# Fitting a nanobody to a Ruminiclostridium carrier domain

Let's begin with an arginine. It sits on a helix of our target, a carrier domain-containing protein from Ruminiclostridium, and places a positive charge beside a run of hydrophobic side chains. Our binder is a 121-residue nanobody, numbered sequentially along its chain rather than by an antibody scheme.

Here is the target: MNEEIFQRLQKIFFTRFNIDFKSKSTMDYEKHLLGEDWGLKPRDLLVLFIDIESQFGISISEKEIERGNFSSINNLVRIISTETACKIGCGMR

And here is the starting binder: QVQLVESGGGLVQPGGSLRLSCAASGITYDDYAMGWYRQAPGKQRELVARSLDDSSYYYADSVKGRFTISRDNDKSTVYLQMNSLKPEDTAVYYCNILSIEGRTLRLTTSWGQGTQVTVSS

Predicted starting complex, target first:
Amino acid sequence: MNEEIFQRLQKIFFTRFNIDFKSKSTMDYEKHLLGEDWGLKPRDLLVLFIDIESQFGISISEKEIERGNFSSINNLVRIISTETACKIGCGMR
Amino acid sequence: QVQLVESGGGLVQPGGSLRLSCAASGITYDDYAMGWYRQAPGKQRELVARSLDDSSYYYADSVKGRFTISRDNDKSTVYLQMNSLKPEDTAVYYCNILSIEGRTLRLTTSWGQGTQVTVSS
């Protein structure tokens, strides 16, 4: 959906984890980042979280963390899209 | 769960300095990030600075060059040295830890109670 967000995630994954999205399919974007298809370690999720907040200038909701939603590419795109819209105009219903 | 104790806030004149401290207890996984957020009245909470480890530090553009985060891993404590303070730095400053729950390997977060920083003449 949001091509800019997706492209920036591609850069983060390549830069931080040496993972190229060209080796992935659209089905992989729903898979858990700690799973075998992505192979991230728990520390990598910390790095990713911090990079996302810094590069997009957002604060990821505690509810997203508590619900376990920091988990897949598709979820990350949704979280970033939601938080970016909230930063610009929180209160839209 | 992880508990955070903040200190060091207060009232200071423009151009002054303050040092905030935040000590963590109850950490159950070796890797964690600690940092500082702030929230001014009527504004959203924003990241100020974060330390992932001894060599990985992150700063908001608005505080670069004026604020320095540091970390003492032996004490599980993070510090924020705030120099050249401006009225727009006035906010409640919250310590935050981003950690891993050791049993589930999921991200988890905890917040301190907040400490008021007021920059006013």
């Amino acid at each position: 959906m949001n091509e800019e967000i997706f492209q920036r995630l591609q850069k983060i994954f390549f830069t931080r984890f040496n993972i190229d999205f060209k080796s992935k399919s659209t089905m992989d974007y729903e898979k858990h980042l700690l799973g075998e298809d992505w192979g991230l370690k728990p520390r990598d999720l910390l790095v990713l979280f911090i990079d996302i907040e810094s590069q997009f200038g957002i604060s990821i909701s505690e509810k997203e963390i508590e619900r376990g939603n920091f988990s897949s590419i598709n979820n990350l795109v949704r979280i970033i899209s939601t938080e970016t819209a909230c930063k610009i105009g929180c209160g839209m219903r | 769960q992880v508990q955070l104790v903040e200190s060091g806030g207060g009232l200071v004149q423009p151009g002054g300095s303050l040092r905030l401290s935040c000590a963590a207890s109850g950490i159950t996984y070796d890797d964690y990030a600690m940092g500082w957020y702030r929230q001014a009245p009527g504004k959203q909470r924003e990241l100020v600075a974060r330390s992932l480890d001894d060599s990985s530090y992150y700063y908001a553009d608005s505080v670069k060059g004026r604020f320095t985060i540091s970390r003492d891993n032996d004490k599980s404590t993070v510090y924020l040295q705030m120099n050249s303070l401006k009225p727009e730095d006035t906010a409640v400053y919250y310590c935050n830890i981003l950690s891993i729950e050791g049993r589930t390997l999921r991200l988890t977060t905890s917040w301190g109670q907040g400490t008021q920083v007021t920059v006013s003449s």

Every structure and outcome we discuss is a computer prediction, with nothing measured.

That arginine is target Arg43, and it forms salt bridges with binder Asp31 and Asp53. Binder Leu52, Leu98, Ile100 and Leu107 cover the neighboring patch, which includes target Pro42, Leu46, Phe49 and Ile50, while binder Arg50 pairs with target Glu53. A script picks substitutions in the binder and applies them to the best design so far, which we call the current lead.

## Mutant 1

With p.Leu52Trp, p.Leu98Asp and p.Thr109His, the binder likely ranks far below the starting design. Binder Leu52 originally touches target Arg43, Leu46 and Ile50, and binder Leu98 touches target Leu46 and Phe49. The mutant cannot be placed reliably, so added bulk and a buried charge are only suspects.

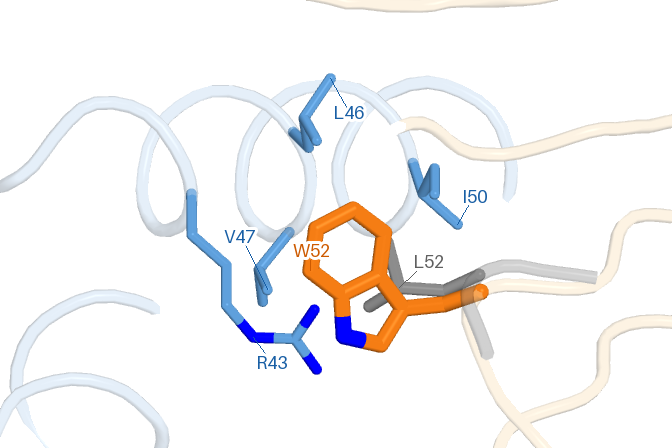
Here p.Leu52Trp is laid onto the earlier pose, with the old side chain gray, the new one orange, and target Arg43, Leu46, Val47 and Ile50 blue. Dashes in these pictures mark polar contacts in a single prediction; the discussion ignores those that don't recur across predictions.

## Mutant 2

The substitution p.Arg106His likely leaves complex formation about the same. The arginine only grazes target Arg67 and Gly68, and histidine makes no lasting contact, so there seems little to lose. We keep the starting design.

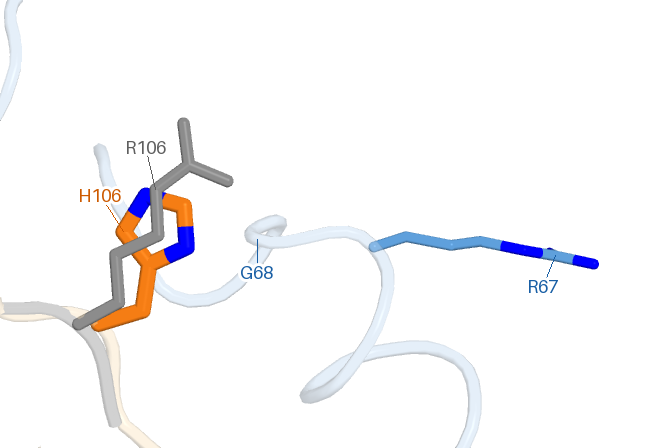
We see p.Arg106His beside target Arg67 and Gly68.

## Mutant 3

Next come p.Ala33Ile, p.Ser99Leu and p.Leu105Arg. The predicted verdict: a gain. In CDR1, alanine hardly reaches target Ile50, whereas isoleucine rests against both Leu46 and Ile50. In CDR3, position 105 leaves target Pro42 to lie against target Leu34 and hydrogen-bond to its backbone. Binder position 99 still only brushes target Leu46. Fuller hydrophobic coverage and the hydrogen bond may both help, and all three substitutions go forward.

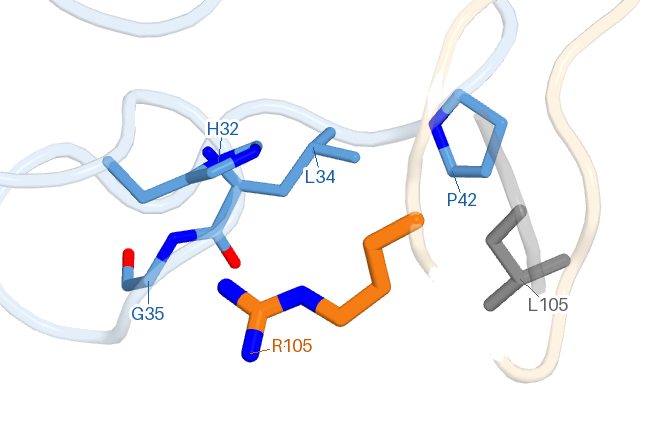
This is p.Leu105Arg with target His32, Leu34, Gly35 and Pro42.

## Mutant 4

If the binder takes p.Tyr58Asp, p.Arg105Leu and p.Thr109Ser, its complex is predicted to form far less readily. Position 58 trades packing against target Ile50 for a salt bridge with target Arg16, and leucine's side chain cannot hydrogen-bond to target Leu34. The pose shifts, and binder Arg50 loses its bridge to target Glu53. So a new salt bridge is no guarantee of progress.

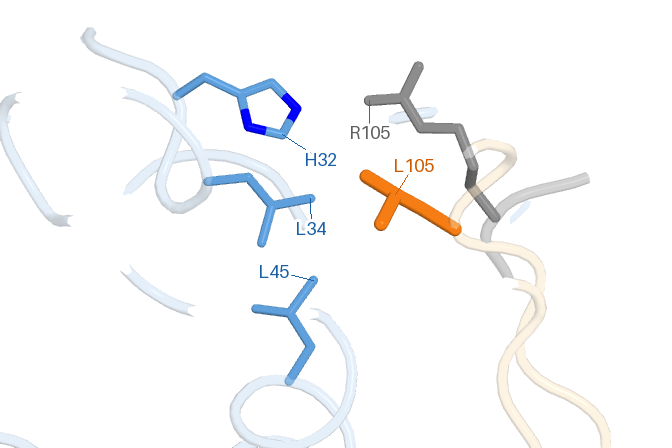
With the old binder laid onto the new pose, p.Arg105Leu appears beside target His32, Leu34 and Leu45.

## Mutant 5

Following p.Leu52Phe and p.Ile100Trp, we expect the target to be bound far worse than by the current lead. Phenylalanine replaces leucine's packing with just a backbone hydrogen bond to target Arg43. Tryptophan reaches target Leu34 but leaves Leu46, and the bridge to target Glu53 goes. One or both rings may be too bulky.

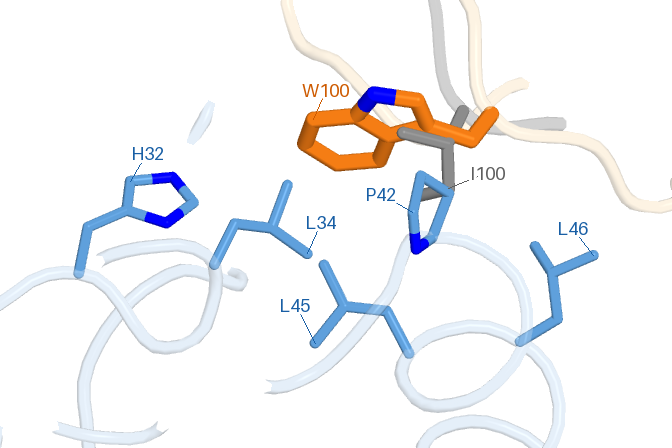
Here is p.Ile100Trp among target His32, Leu34, Pro42, Leu45 and Leu46.

## Mutant 6

With p.Tyr58Leu and p.Leu107Ile, the binder likely ranks far below the current lead. Locally, nothing explains it: the new leucine still meets target Ile50, and isoleucine adds target Leu45 and Leu46. The cost may lie elsewhere, as binder Leu52 and Asp53 both let go of target Arg43.

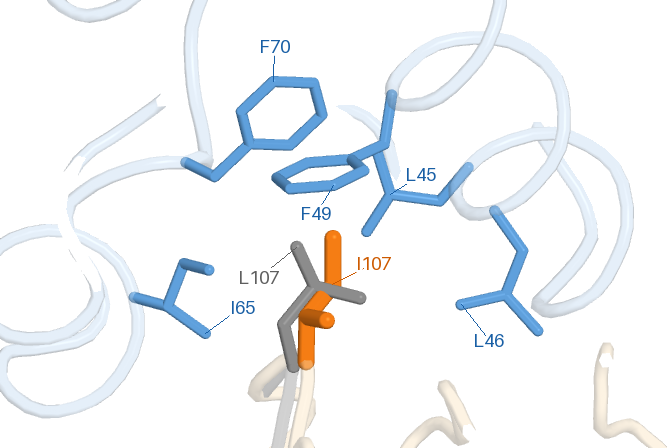
Target Leu45, Leu46, Phe49, Ile65 and Phe70 are drawn with p.Leu107Ile.

## Mutant 7

Together, p.Asp31Glu, p.Ile33Leu and p.Asp53Gly likely disfavor complex formation strongly. Both salt bridges to target Arg43 disappear: glutamate keeps the charge but lies against target Pro42, and glycine has no side chain to offer. The leucine retains target Leu46 but misses Ile50. The lost bridges are a plausible cause, though we cannot separate the three changes.

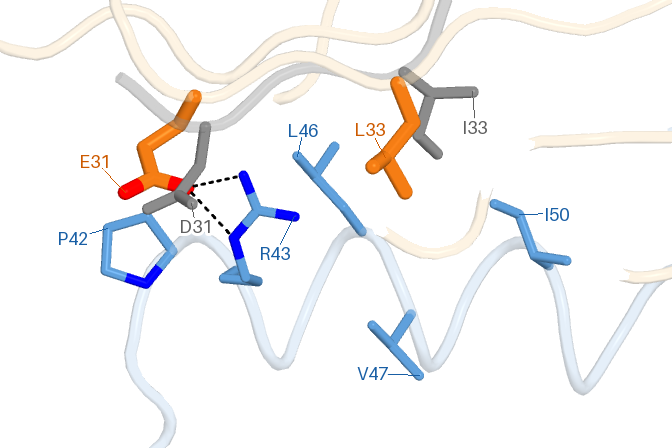
We see p.Ile33Leu and p.Asp31Glu with target Pro42, Arg43, Leu46, Val47 and Ile50.

## Mutant 8

Now take p.Leu52Arg alone. The predicted verdict: a loss. Leucine's packing against target Arg43, Leu46 and Ile50 gives way to a salt bridge with target Asp51, near the like charge of target Arg16. Binder Asp53 also loses its bridge. This spot seems to prefer a medium-sized hydrophobic side chain.

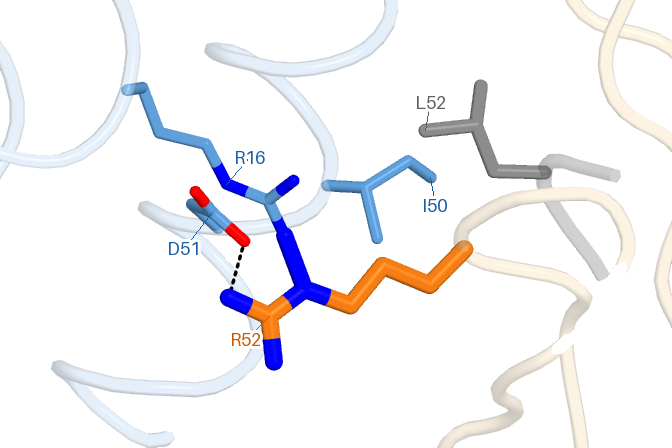
The old binder is laid onto the new pose to show p.Leu52Arg with target Arg16, Ile50 and Asp51.

## Mutant 9

If the binder undergoes p.Asp31Ile, p.Arg50Tyr and p.Leu107Ser, its complex is expected to form far less readily. These remove charged partners of target Arg43 and Glu53, plus the leucine covering target Phe49, Ile65 and Phe70. Any could matter, and there is no dependable structure to inspect.

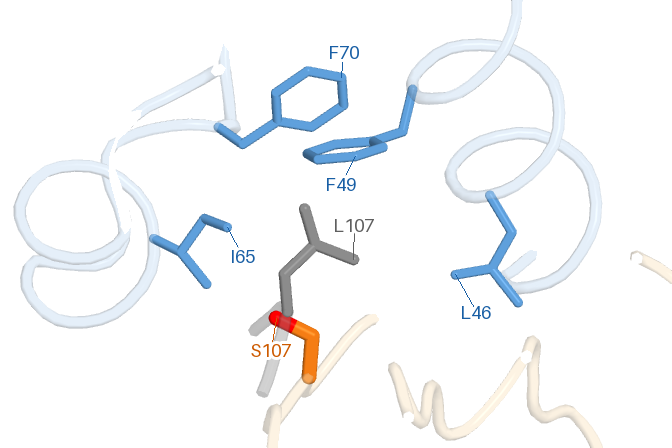
Laid onto the earlier pose, p.Leu107Ser appears with target Leu46, Phe49, Ile65 and Phe70.

## Mutant 10

Following p.Arg106Lys, the target is predicted to be bound about as well as by the current lead. There, the arginine hydrogen-bonds to the backbone of target Glu66. Lysine, another long donor, does likewise, and its added packing against target Glu66 and Gly68 brings no evident benefit. Arginine stays.

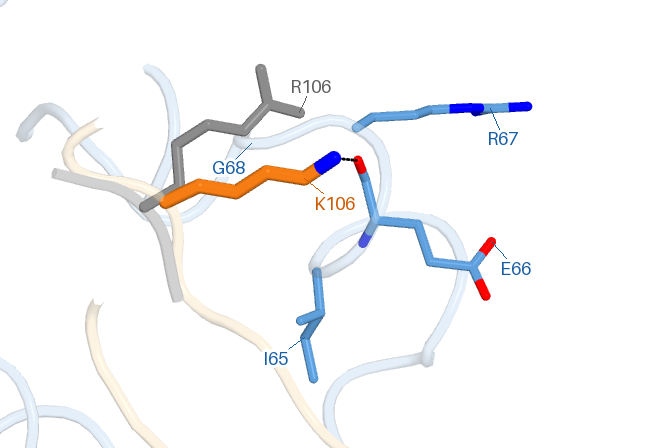
This is p.Arg106Lys beside target Ile65, Glu66, Arg67 and Gly68.

## Mutant 11

With p.Asp31Trp, p.Leu107Phe and p.Thr109Lys, the binder likely ranks far below the current lead. Positions 107 and 109 keep their partners, and lysine forms no salt bridge with target Glu62. Tryptophan touches target Pro42 and Arg43 but cannot pair with the charge, which may account for part of the drop.

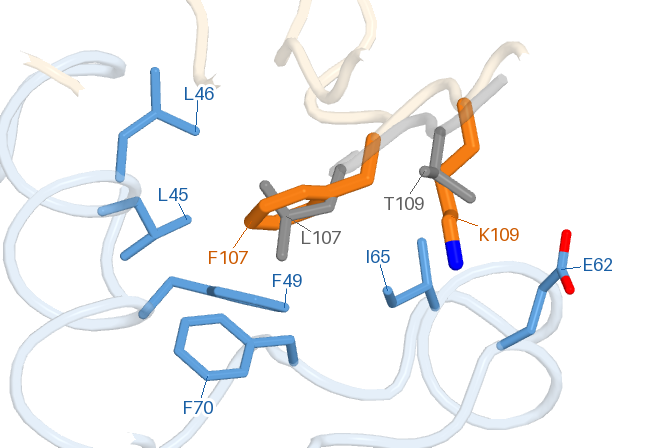
Here are p.Leu107Phe and p.Thr109Lys with target Leu45, Leu46, Phe49, Glu62, Ile65 and Phe70.

## Mutant 12

On its own, p.Arg105His likely disfavors complex formation. Arginine lies along target Leu34 and hydrogen-bonds to its backbone, while the shorter histidine scarcely reaches it. This suggests the position benefits from length combined with a hydrogen-bond donor.

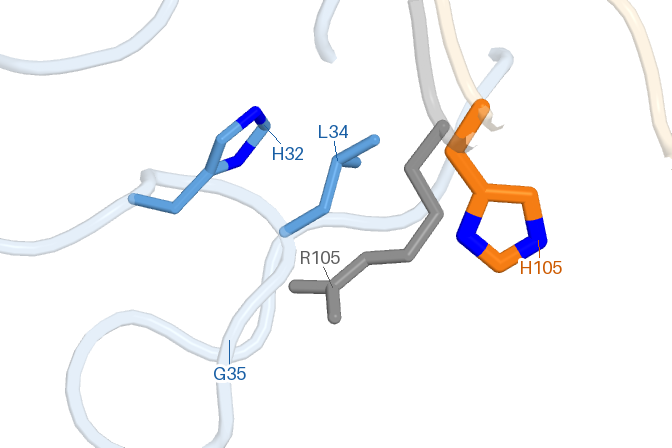
Target His32, Leu34 and Gly35 are drawn with p.Arg105His.

## Mutant 13

We turn to p.Leu107Glu. The predicted verdict: a large loss. Leucine nestles against target Phe49, Ile65 and Phe70. With glutamate, the binder sits differently and the side chain merely skims target Ile50. Presumably, burying a carboxylate among those nonpolar residues costs too much.

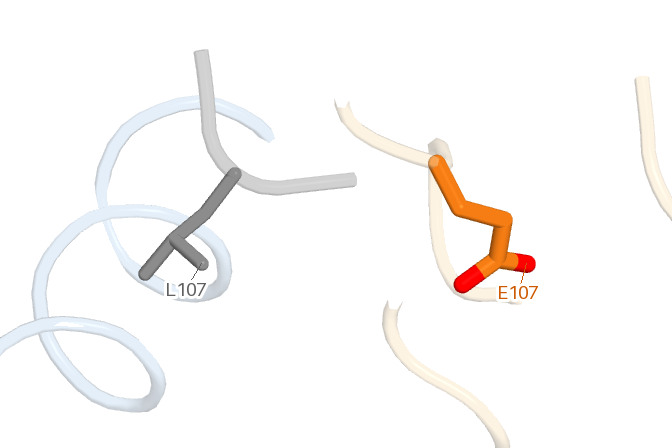
For p.Leu107Glu, the old binder is laid onto the new pose, with no target residue near enough to draw.

## Mutant 14

If the binder takes p.Ser56Ile, its complex is predicted to form more readily. Serine has no stable partner, whereas isoleucine reaches target Val47 and Ile50. Other contacts rearrange too, but the likely benefit is that CDR2 covers more hydrophobic surface. This becomes the current lead.

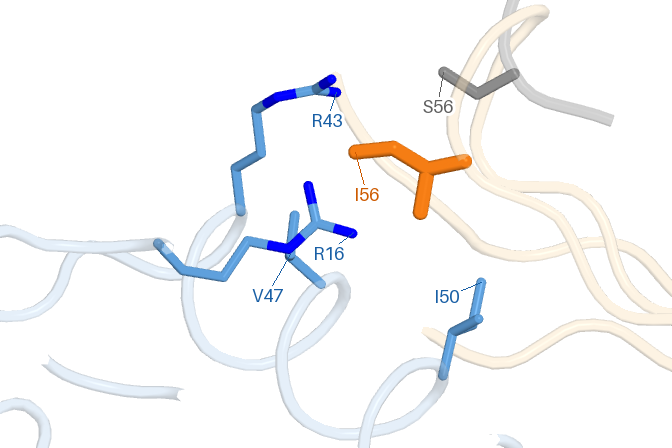
We see p.Ser56Ile with target Arg16, Arg43, Val47 and Ile50.

## Mutant 15

Following p.Tyr58Thr and p.Ile100Val, we expect the target to be bound better than by the current lead. Threonine gives up tyrosine's contact with target Ser54 and only brushes Ile50. Valine keeps target Pro42, Leu45 and Leu46, while binder Leu98 regains target Leu46. Smaller side chains may let the surfaces settle, though neither substitution can claim the credit alone. Both go forward.

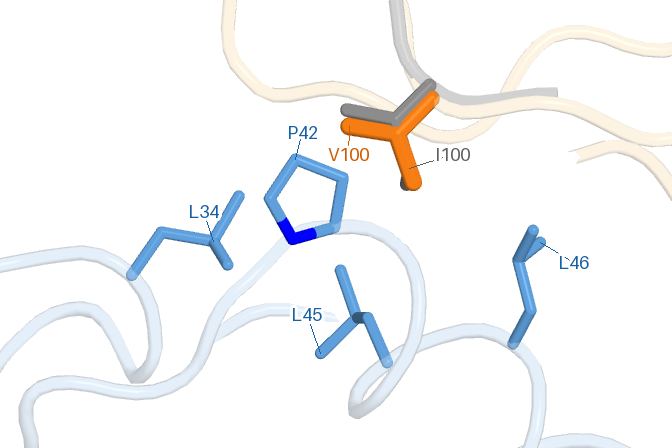
Here is p.Ile100Val with target Leu34, Pro42, Leu45 and Leu46.

## Mutant 16

With p.Tyr29Val, the binder likely ranks alongside the current lead. The tyrosine touches target Pro42 in the starting design, but by now neither it nor valine holds a contact, which probably explains the tie. Tyrosine stays.

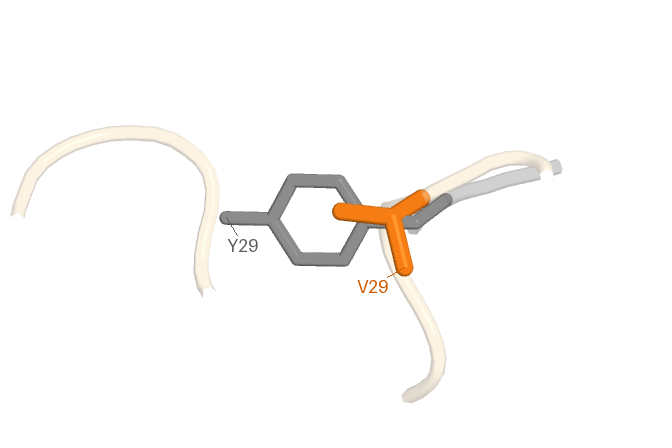
This is p.Tyr29Val, with no target residue near enough to draw.

## What this target wants

The best design is mutant 15, predicted to bind far better than the start, with a confidently modelled interface. It carries p.Ala33Ile, p.Ser56Ile, p.Tyr58Thr, p.Ser99Leu, p.Ile100Val and p.Leu105Arg.

Here is its sequence: QVQLVESGGGLVQPGGSLRLSCAASGITYDDYIMGWYRQAPGKQRELVARSLDDSIYTYADSVKGRFTISRDNDKSTVYLQMNSLKPEDTAVYYCNILLVEGRTRRLTTSWGQGTQVTVSS

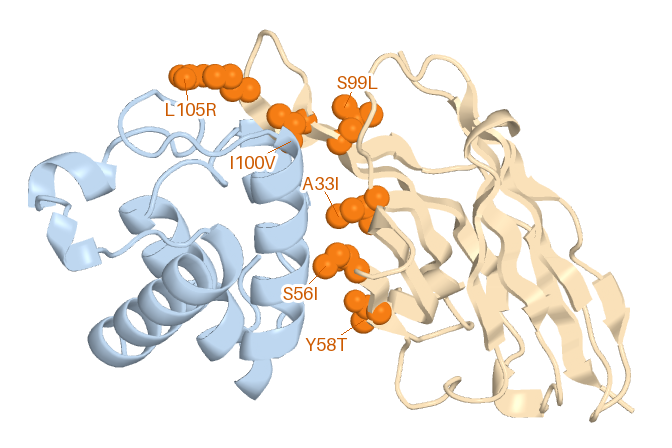
The whole final complex shows the target in pale blue, the binder in pale orange, and side chains that differ from the start as orange spheres.

The predictions favor an aliphatic center. Binder Ile33, Leu52, Ile56, Leu98 and Val100 cover the target's helical face from Pro42 to Ile50, and binder Leu107 meets target Phe49 and Phe70. Single substitutions support the choices at binder positions 52, 56 and 107, while the rest are less certain.

Around that center, they favor matched polar partners: binder Asp31 and Asp53 for target Arg43, binder Arg50 for target Glu53, and a long arginine at binder position 105 reaching target Leu34. Binder positions 29 and 106 tolerate the replacements tried.

Finally, they argue against charge at binder positions 52 and 107. More tentatively, since the evidence comes from combined substitutions, they discourage adding aromatic bulk to the center or giving up the salt bridges to the arginine we began with.